Scientist: The binder covers a run of strands, a neighbouring loop and the edge of a helix on a DUF6916 domain-containing protein from Undibacterium.

The target is: MNLSAELFQDHLQTSFFIPVQPEEKLELTLNAIQIRPEDQSPYHQFSLFFLCSDELQLQQGSYLLQHSNLPDMQLFLVPVANSGQTYTYQASFTIEKSQLG

The starting antibody Fv is: VH: QVQLQQPGTDLVKPGASVKLSCKASGYTFEYLDMHWVKQRPGQGLEWIGNIDPEDGSVNQNEKFKNKATLTVDKSSSTAYMHLSSLTSEDSAVYYCAILVLGFDYWGQGTTLTVSS VL: DIVMTQSQKFMSTSVGDRVSVTCKASQNIGYRVAWYQQKPGQSPKALIYSASKRYSGVPDRFTGSGSGTDFTLTISDVQSEDLTEYFCEQYNEYPITFGGGTKLEIK

Predicted structure:
Amino acid sequence: MNLSAELFQDHLQTSFFIPVQPEEKLELTLNAIQIRPEDQSPYHQFSLFFLCSDELQLQQGSYLLQHSNLPDMQLFLVPVANSGQTYTYQASFTIEKSQLG
Amino acid sequence: QVQLQQPGTDLVKPGASVKLSCKASGYTFEYLDMHWVKQRPGQGLEWIGNIDPEDGSVNQNEKFKNKATLTVDKSSSTAYMHLSSLTSEDSAVYYCAILVLGFDYWGQGTTLTVSS
Amino acid sequence: DIVMTQSQKFMSTSVGDRVSVTCKASQNIGYRVAWYQQKPGQSPKALIYSASKRYSGVPDRFTGSGSGTDFTLTISDVQSEDLTEYFCEQYNEYPITFGGGTKLEIK
């Protein structure tokens, strides 16, 4: 599966789930995608921003994310904001242009 | 709530310089590029450039390379645009903006008037 | 630089009508187009991203279409508050560029 910003853009404002225990999942909403326009480098760059309104705060690390319309995927999430009981997590991508086929 | 706060107006003389500010709140400043856009009265939008607040790297429209200098102050979550050698052609509204898919955030704009 | 051309500077329409605003890119940019609305005295407000996806809170009467070089913003059932200016924008490559704008006016 080729990861691209286009894969995720159809799923803005939808829920992704991280299994945290048997029968328990943490719900994240894909809130925003930052796409950097193309330059002369061999890379495409984009970032995903997920919101989570749960008392559980994820540590930085790799997590299994599930979505009803996407295959399961492992994403590296970095906590980047905290506003009240809402946490924001970033997943950043740097993908060689040759790998986008 | 994400907010981008800009002073409403500035009046300056030709030949002077000005430093326009954009104070961000409601998100972690260093993780989103800050964009600057110019709009002269009755005209369209011109992208000036952006800055990555994490490392200060800039992508800038060649048309503005000798006019505008973009900087950030992470400690105050504030982006700055320095405009030099002002002429009447620099009279415009200047916006800062976060340009991401899913939602948009634009400052209210600073109206710069360059008048003798 | 990629030139974004909105060939009609002004378009006349009536409340309740269907109107289409067009934008042409000078080269293939895939789907990396946004549409903005700007009312007098206000900052731009994003309506559409990725050529056809609505931003949250944007009414269903706004639809975007197109890919490659030809893009269209369609407003069905035009409301009085829609009689303002619209810009396209490409974010496929630096520098980011905007169309010249199309003002919708009452017939």
């Amino acid at each position: 599966m080729n990861l691209s910003a286009e894969l995720f853009q159809d799923h803005l404002q939808t829920s992704f789930f991280i299994p945290v225990q048997p029968e328990e999942k943490l719900e994240l909403t894909l809130n925003a995608i930052q796409i950097r326009p193309e330059d002369q480098s061999p890379y495409h760059q984009f970032s995903l921003f997920f919101l989570c309104s749960d008392e559980l705060q994820l540590q930085q690390g790799s997590y299994l994310l599930q979505h009803s319309n996407l295959p399961d995927m492992q994403l590296f999430l970095v906590p980047v904001a905290n506003s009240g009981q809402t946490y924001t997590y970033q997943a950043s991508f740097t993908i060689e242009k040759s790998q986008l086929g | 709530q994400v907010q981008l706060q800009q002073p409403g107006t500035d009046l300056v003389k030709p030949g002077a310089s000005v430093k326009l500010s954009c104070k961000a709140s409601g998100y972690t400043f260093e993780y989103l590029d800050m964009h600057w856009v110019k709009q002269r009265p009755g005209q369209g939008l011109e992208w000036i450039g952006n800055i990555d607040p994490e490392d200060g790297s800039v992508n800038q429209n060649e048309k503005f390379k000798n006019k505008a200098t973009l900087t950030v102050d992470k400690s105050s979550s504030t982006a700055y645009m320095h405009l030099s050698s002002l002429t009447s052609e620099d009279s415009a509204v200047y916006y800062c903006a976060i340009l991401v898919l899913g939602f948009d955030y634009w400052g209210q704009g600073t109206t710069l008037t360059v008048s003798s | 630089d990629i030139v974004m051309t909105q060939s009609q500077k002004f378009m006349s329409t009536s409340v309740g009508d269907r109107v289409s605003v067009t934008c042409k890119a000078s080269q293939n940019i895939g789907y990396r187009v946004a549409w903005y609305q700007q009312k007098p005295g206000q900052s731009p407000k994003a309506l559409i991203y990725s050529a056809s996806k609505r931003y949250s809170g944007v009414p269903d009467r706004f639809t975007g279409s197109g890919s490659g070089t030809d893009f269209t913003l369609t407003i069905s059932d035009v409301q009085s508050e829609d009689l303002t200016e619209y810009f396209c924008e490409q974010y496929n490559e630096y520098p980011i560029t905007f169309g010249g704008g199309t003002k919708l006016e009452i017939k």

Numbering runs sequentially along each chain. How does the antibody sit?

Colleague: The heavy chain lies over the strands, while the light chain reaches acidic residues in the helix and loops. All structures and binding effects here come from computation, not measurement. Each design is compared with the best so far, the reference.

Scientist: What do heavy-chain Y27W and F103E do to complex formation?

Colleague: It is predicted to be favoured. In CDR-H1, Y27 makes no lasting contact, whereas the larger tryptophan rests against target F49 and T88. In CDR-H3, E103 touches target N31 as the phenylalanine did. The added aromatic contact is a plausible cause, but the substitutions arrive together. Both enter the reference.

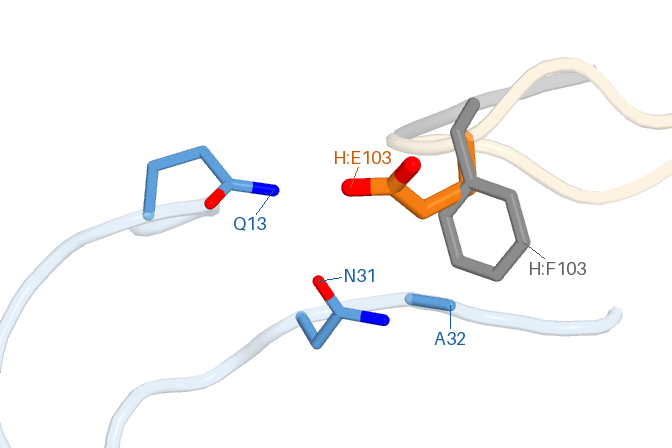
Heavy-chain F103E near target Q13, N31 and A32, with the old side chain gray, the new one orange and target residues blue. These views use one predicted model apiece and draw its polar contacts as dashes; only those that persist from model to model count as bonds in the text.

Scientist: How do heavy-chain L32A and G102A affect engagement?

Colleague: Probably no change. L32 lies against target Q34 and F49, while alanine only grazes Q34. Position 102 stays marginal beside target L12 and N31, and contacts from heavy-chain E103 and light-chain Y49 disappear. The contacts don't explain why these losses are tolerated. The reference stays.

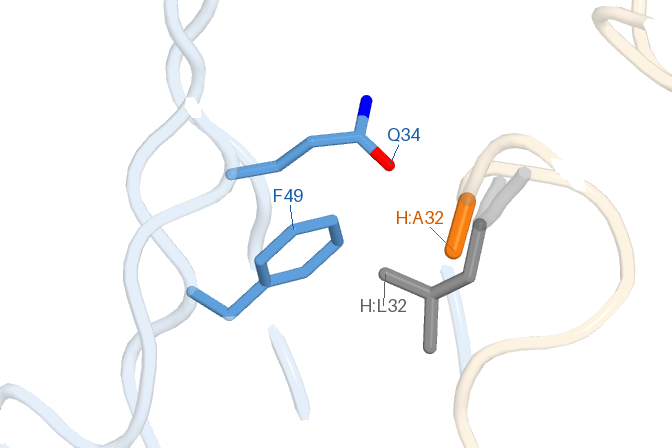
Heavy-chain L32A with target Q34 and F49.

Scientist: Which way would heavy-chain Y31M and D33Q move binding?

Colleague: Sharply downward, in the prediction. Methionine keeps the tyrosine's contacts with target F49 and V80. Glutamine preserves the backbone hydrogen bond to target Q34 but, being neutral, loses the salt bridge to R36. That lost charge pairing is the likelier cause. Neither is kept.

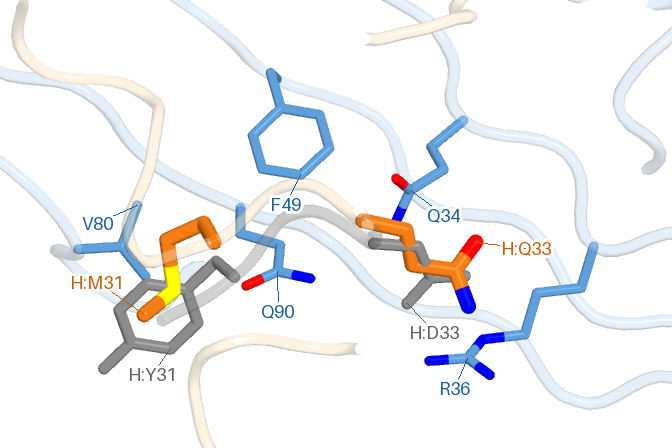
Heavy-chain Y31M and D33Q with target Q34, R36, F49 and V80.

Scientist: And complex formation with heavy-chain Y31V alone?

Colleague: It is predicted to be unaffected. Valine still reaches target F49 and V80, so this hydrophobic patch seems not to need a ring at position 31. The reference keeps tyrosine.

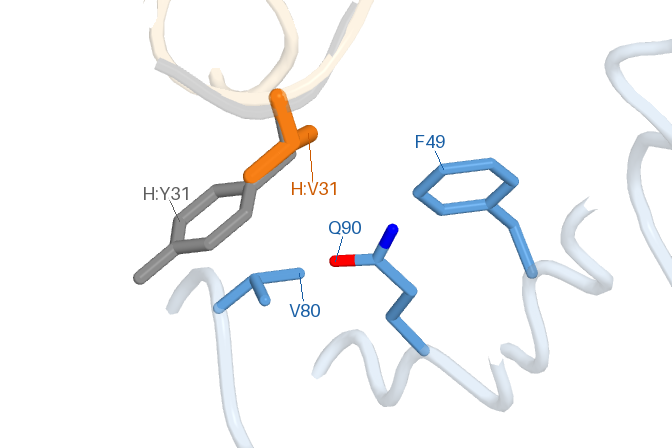
Heavy-chain Y31V with target F49, V80 and Q90.

Scientist: What does light-chain S56Y mean for engagement?

Colleague: Probably no difference. Neither serine nor tyrosine at this CDR-L2 position holds a contact with the target, so the extra bulk has nothing to work with. It is left out.

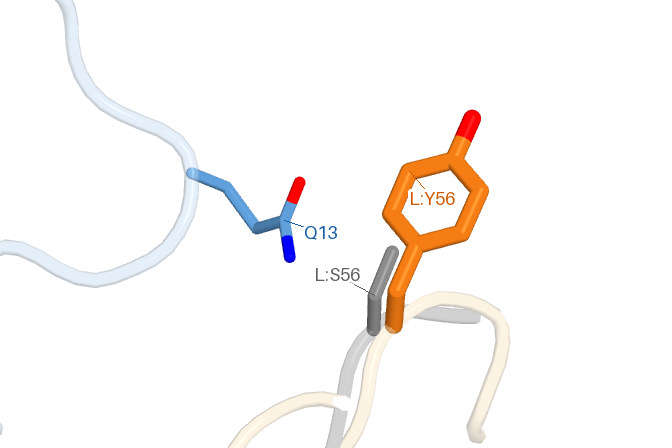
Light-chain S56Y with target Q13.

Scientist: Where does light-chain Y94E take binding?

Colleague: Steeply downward, as modelled. Both residues touch target P37 from CDR-L3, and the glutamate design even shows a backbone hydrogen bond with E38. But aromatic rings suit proline well, and this substitution trades one for a negative charge near target E38 and D39. Either effect could contribute. Tyrosine stays.

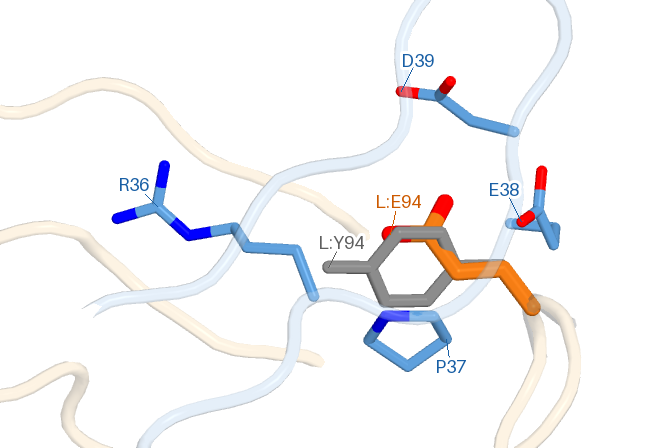
Light-chain Y94E with target R36, P37, E38 and D39.

Scientist: Does heavy-chain Y31R alter complex formation?

Colleague: It is predicted to stay about the same. Arginine meets target F49 and V80 as tyrosine does, presumably through its hydrocarbon stem, and heavy-chain W27 gains a contact with target A81. The position looks permissive, but the reference is unchanged.

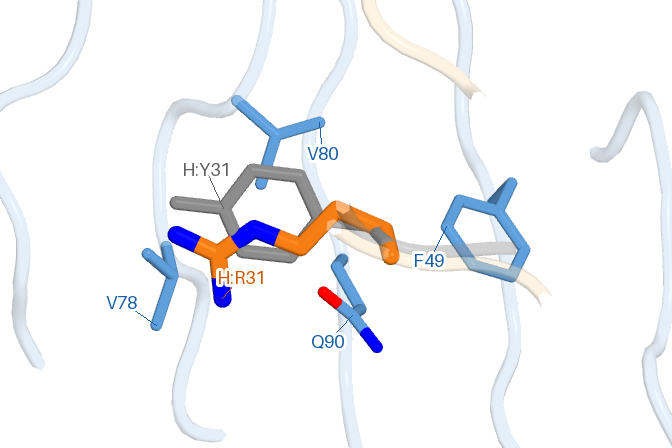
Heavy-chain Y31R with target F49, V78, V80 and Q90.

Scientist: What happens to engagement with heavy-chain D52N and Y105F?

Colleague: Probably nothing much. In CDR-H2, D52 forms a salt bridge with target R36, which asparagine only brushes. Position 105 is out of contact with either residue. This bridge appears dispensable, perhaps because heavy-chain D33 still pairs with the arginine. Neither substitution is adopted.

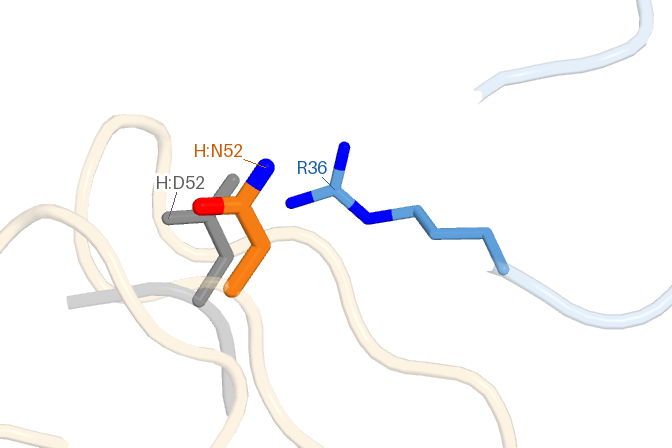
Heavy-chain D52N with target R36.

Scientist: In what direction do heavy-chain W27Y and light-chain R32L move binding?

Colleague: Far downward, by prediction. Returning to tyrosine gives up target F49 and T88. In CDR-L1, leucine loses the arginine's salt bridges to target E6 and E38 and merely skims Q9. Heavy-chain L101 picks up target Q9, but heavy-chain E103 and light-chain Y49 lose contacts. Either substitution could account for the drop, and both are discarded.

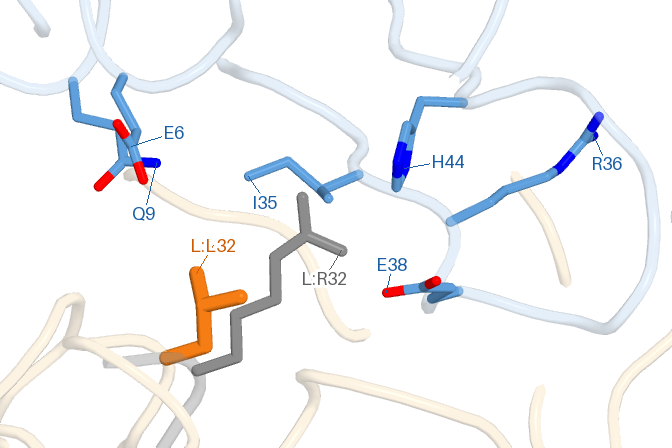
Light-chain R32L with target E6, Q9 and E38.

Scientist: How does complex formation respond to light-chain Y31D?

Colleague: It is predicted to be favoured. The tyrosine has no stable contact, while aspartate hydrogen-bonds to Q9 on the target's helix. Light-chain K53 also settles against target D10 and heavy-chain W27 against A81, though light-chain Y49 loses its bond to the Q9 backbone. The aspartate sits near the like charge of target E6, so the gains apparently outweigh some repulsion. It joins the reference.

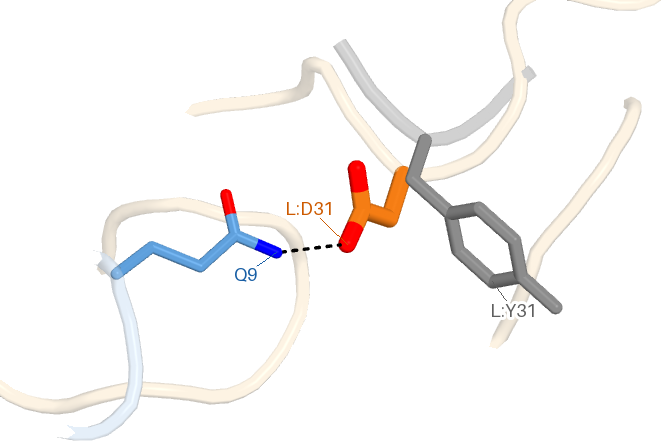
Light-chain Y31D with target Q9.

Scientist: And engagement with heavy-chain V100L?

Colleague: Probably unchanged. Valine touches target Q34, and leucine extends along the strand to A32 and I33. Heavy-chain E103 also reaches target A32, but heavy-chain L32 loses Q34, so the effects may cancel. Valine remains.

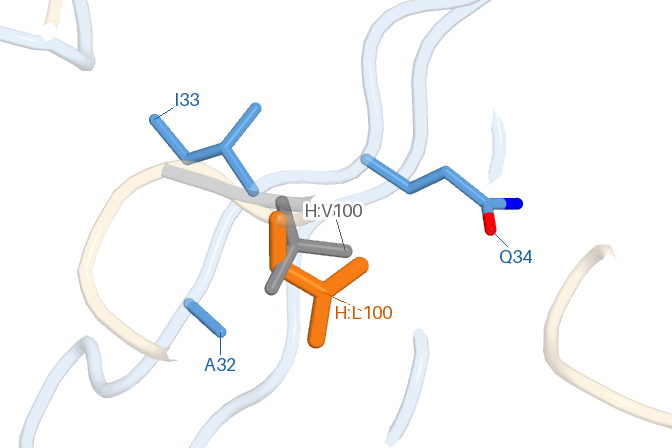
Heavy-chain V100L with target A32, I33 and Q34.

Scientist: Which way does heavy-chain G102Q shift binding?

Colleague: Downward, in the model. Glycine just skirts target L12, Q13 and N31. Glutamine presses against L12 and Q13, and heavy-chain V100 gains target A32, so lost contacts are not the explanation. Since alanine was tolerated in a paired design, the longer side chain may crowd the site or bury its amide poorly. Glycine stays.

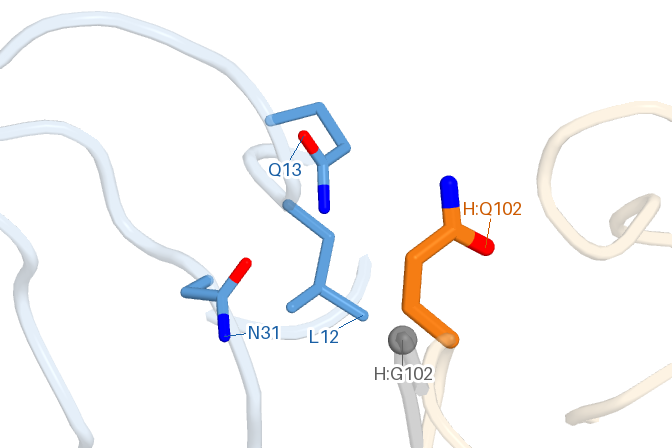
Heavy-chain G102Q with target L12, Q13 and N31.

Scientist: What do light-chain E93V and Y94K do to complex formation?

Colleague: It is predicted to be strongly disfavoured. Valine has little of the glutamate's contact with target E38. Lysine keeps the backbone hydrogen bond to E38 but loses the tyrosine's contacts with P37 and D39, and heavy-chain W27 slips off target F49. Designs with either charge at 94 fall, which suggests the ring matters, though E93V may share the blame here. Neither is kept.

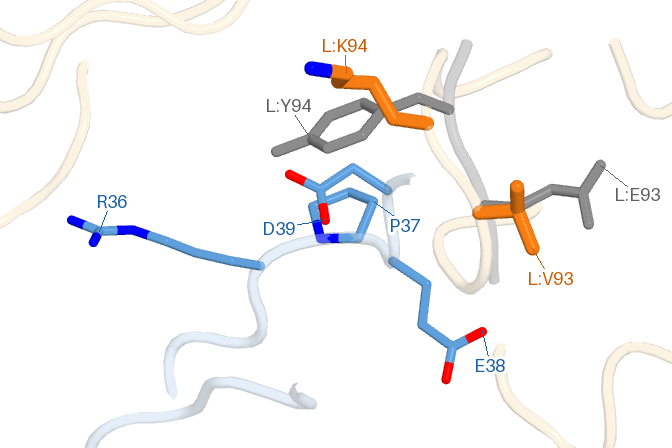
Light-chain E93V and Y94K with target R36, P37, E38 and D39.

Scientist: How do heavy-chain L101I and light-chain R32N affect engagement?

Colleague: Probably much weaker engagement. Isoleucine retains the leucine's backbone hydrogen bond with target I33 and its contacts with I33 and I35. Asparagine loses the salt bridge to target E6. Light-chain D31 also leaves target Q9 and E6, and light-chain K53 leaves Q9, while heavy-chain Y31 gains target Q90. I suspect the arginine steadies the helix contacts, although its replacement is never isolated. The reference stands.

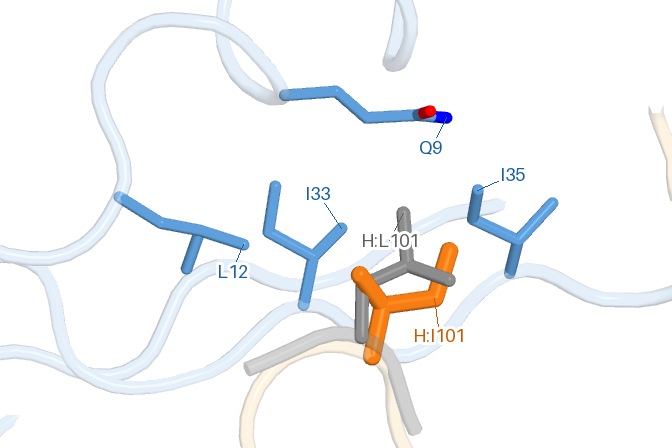
Heavy-chain L101I with target Q9, L12, I33 and I35.

Scientist: Where would heavy-chain Y31I and light-chain Y91K move binding?

Colleague: A long way downward, as computed. Isoleucine still meets target F49 and V80. Y91 only lightly touches target I35 and P37, and lysine only P37, yet light-chain E93 loses target E38, and light-chain Y94 loses both D39 and its backbone bond to E38. Given the tolerance at heavy-chain 31, Y91K is the likelier cause, perhaps because the ring supports CDR-L3. Both are dropped.

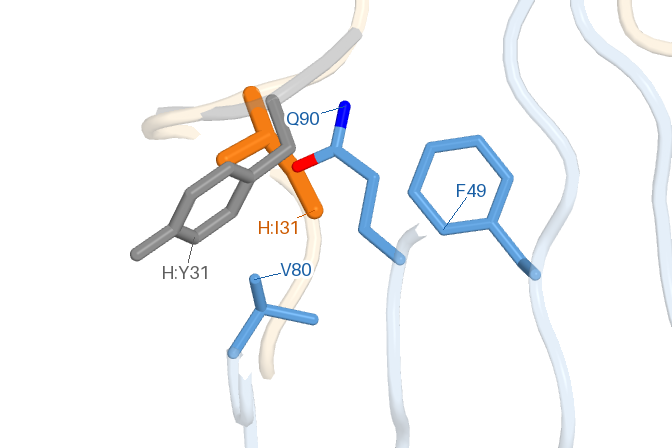
Heavy-chain Y31I with target F49, V80 and Q90.

Scientist: Which design is best overall?

Colleague: The one carrying heavy-chain Y27W and F103E with light-chain Y31D. It is predicted to bind far better than the start, with a confidently modelled interface.

Its sequence is: VH: QVQLQQPGTDLVKPGASVKLSCKASGWTFEYLDMHWVKQRPGQGLEWIGNIDPEDGSVNQNEKFKNKATLTVDKSSSTAYMHLSSLTSEDSAVYYCAILVLGEDYWGQGTTLTVSS VL: DIVMTQSQKFMSTSVGDRVSVTCKASQNIGDRVAWYQQKPGQSPKALIYSASKRYSGVPDRFTGSGSGTDFTLTISDVQSEDLTEYFCEQYNEYPITFGGGTKLEIK

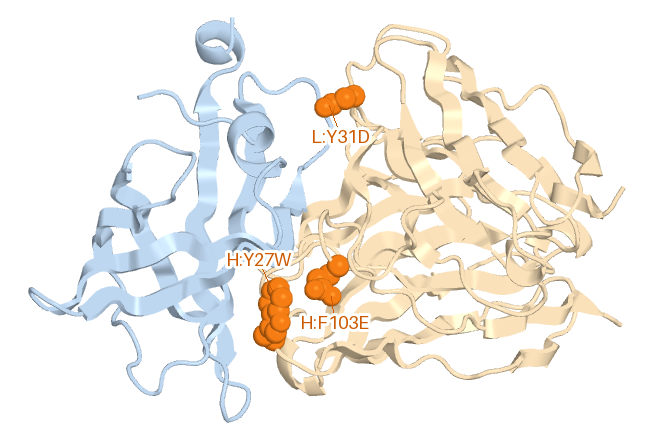
The final complex, with the target pale blue, the binder pale orange and side chains that differ from the start as orange spheres.

Scientist: So what does this target want from a binder?

Colleague: Along the strands, the predictions favour heavy-chain tryptophan at 27 against target F49, A81 and T88, in company with E103, and an acid at heavy-chain 33 for target R36. Heavy-chain L101 supplies backbone pairing and hydrophobic contact at target I33. At the helix, they favour light-chain D31 for target Q9 and a positive light-chain 32 for E6. At the loop, they favour light-chain Y94 against target P37, with light-chain Y91 nearby. The cases for heavy-chain 27 and 33 and light-chain 32 and 91 rest on paired substitutions.

Heavy-chain 31, 52 and 100 allow some variation. The predictions argue against a long side chain at heavy-chain 102, trading the CDR-L3 tyrosines for charged residues, and neutralising heavy-chain D33 or light-chain R32.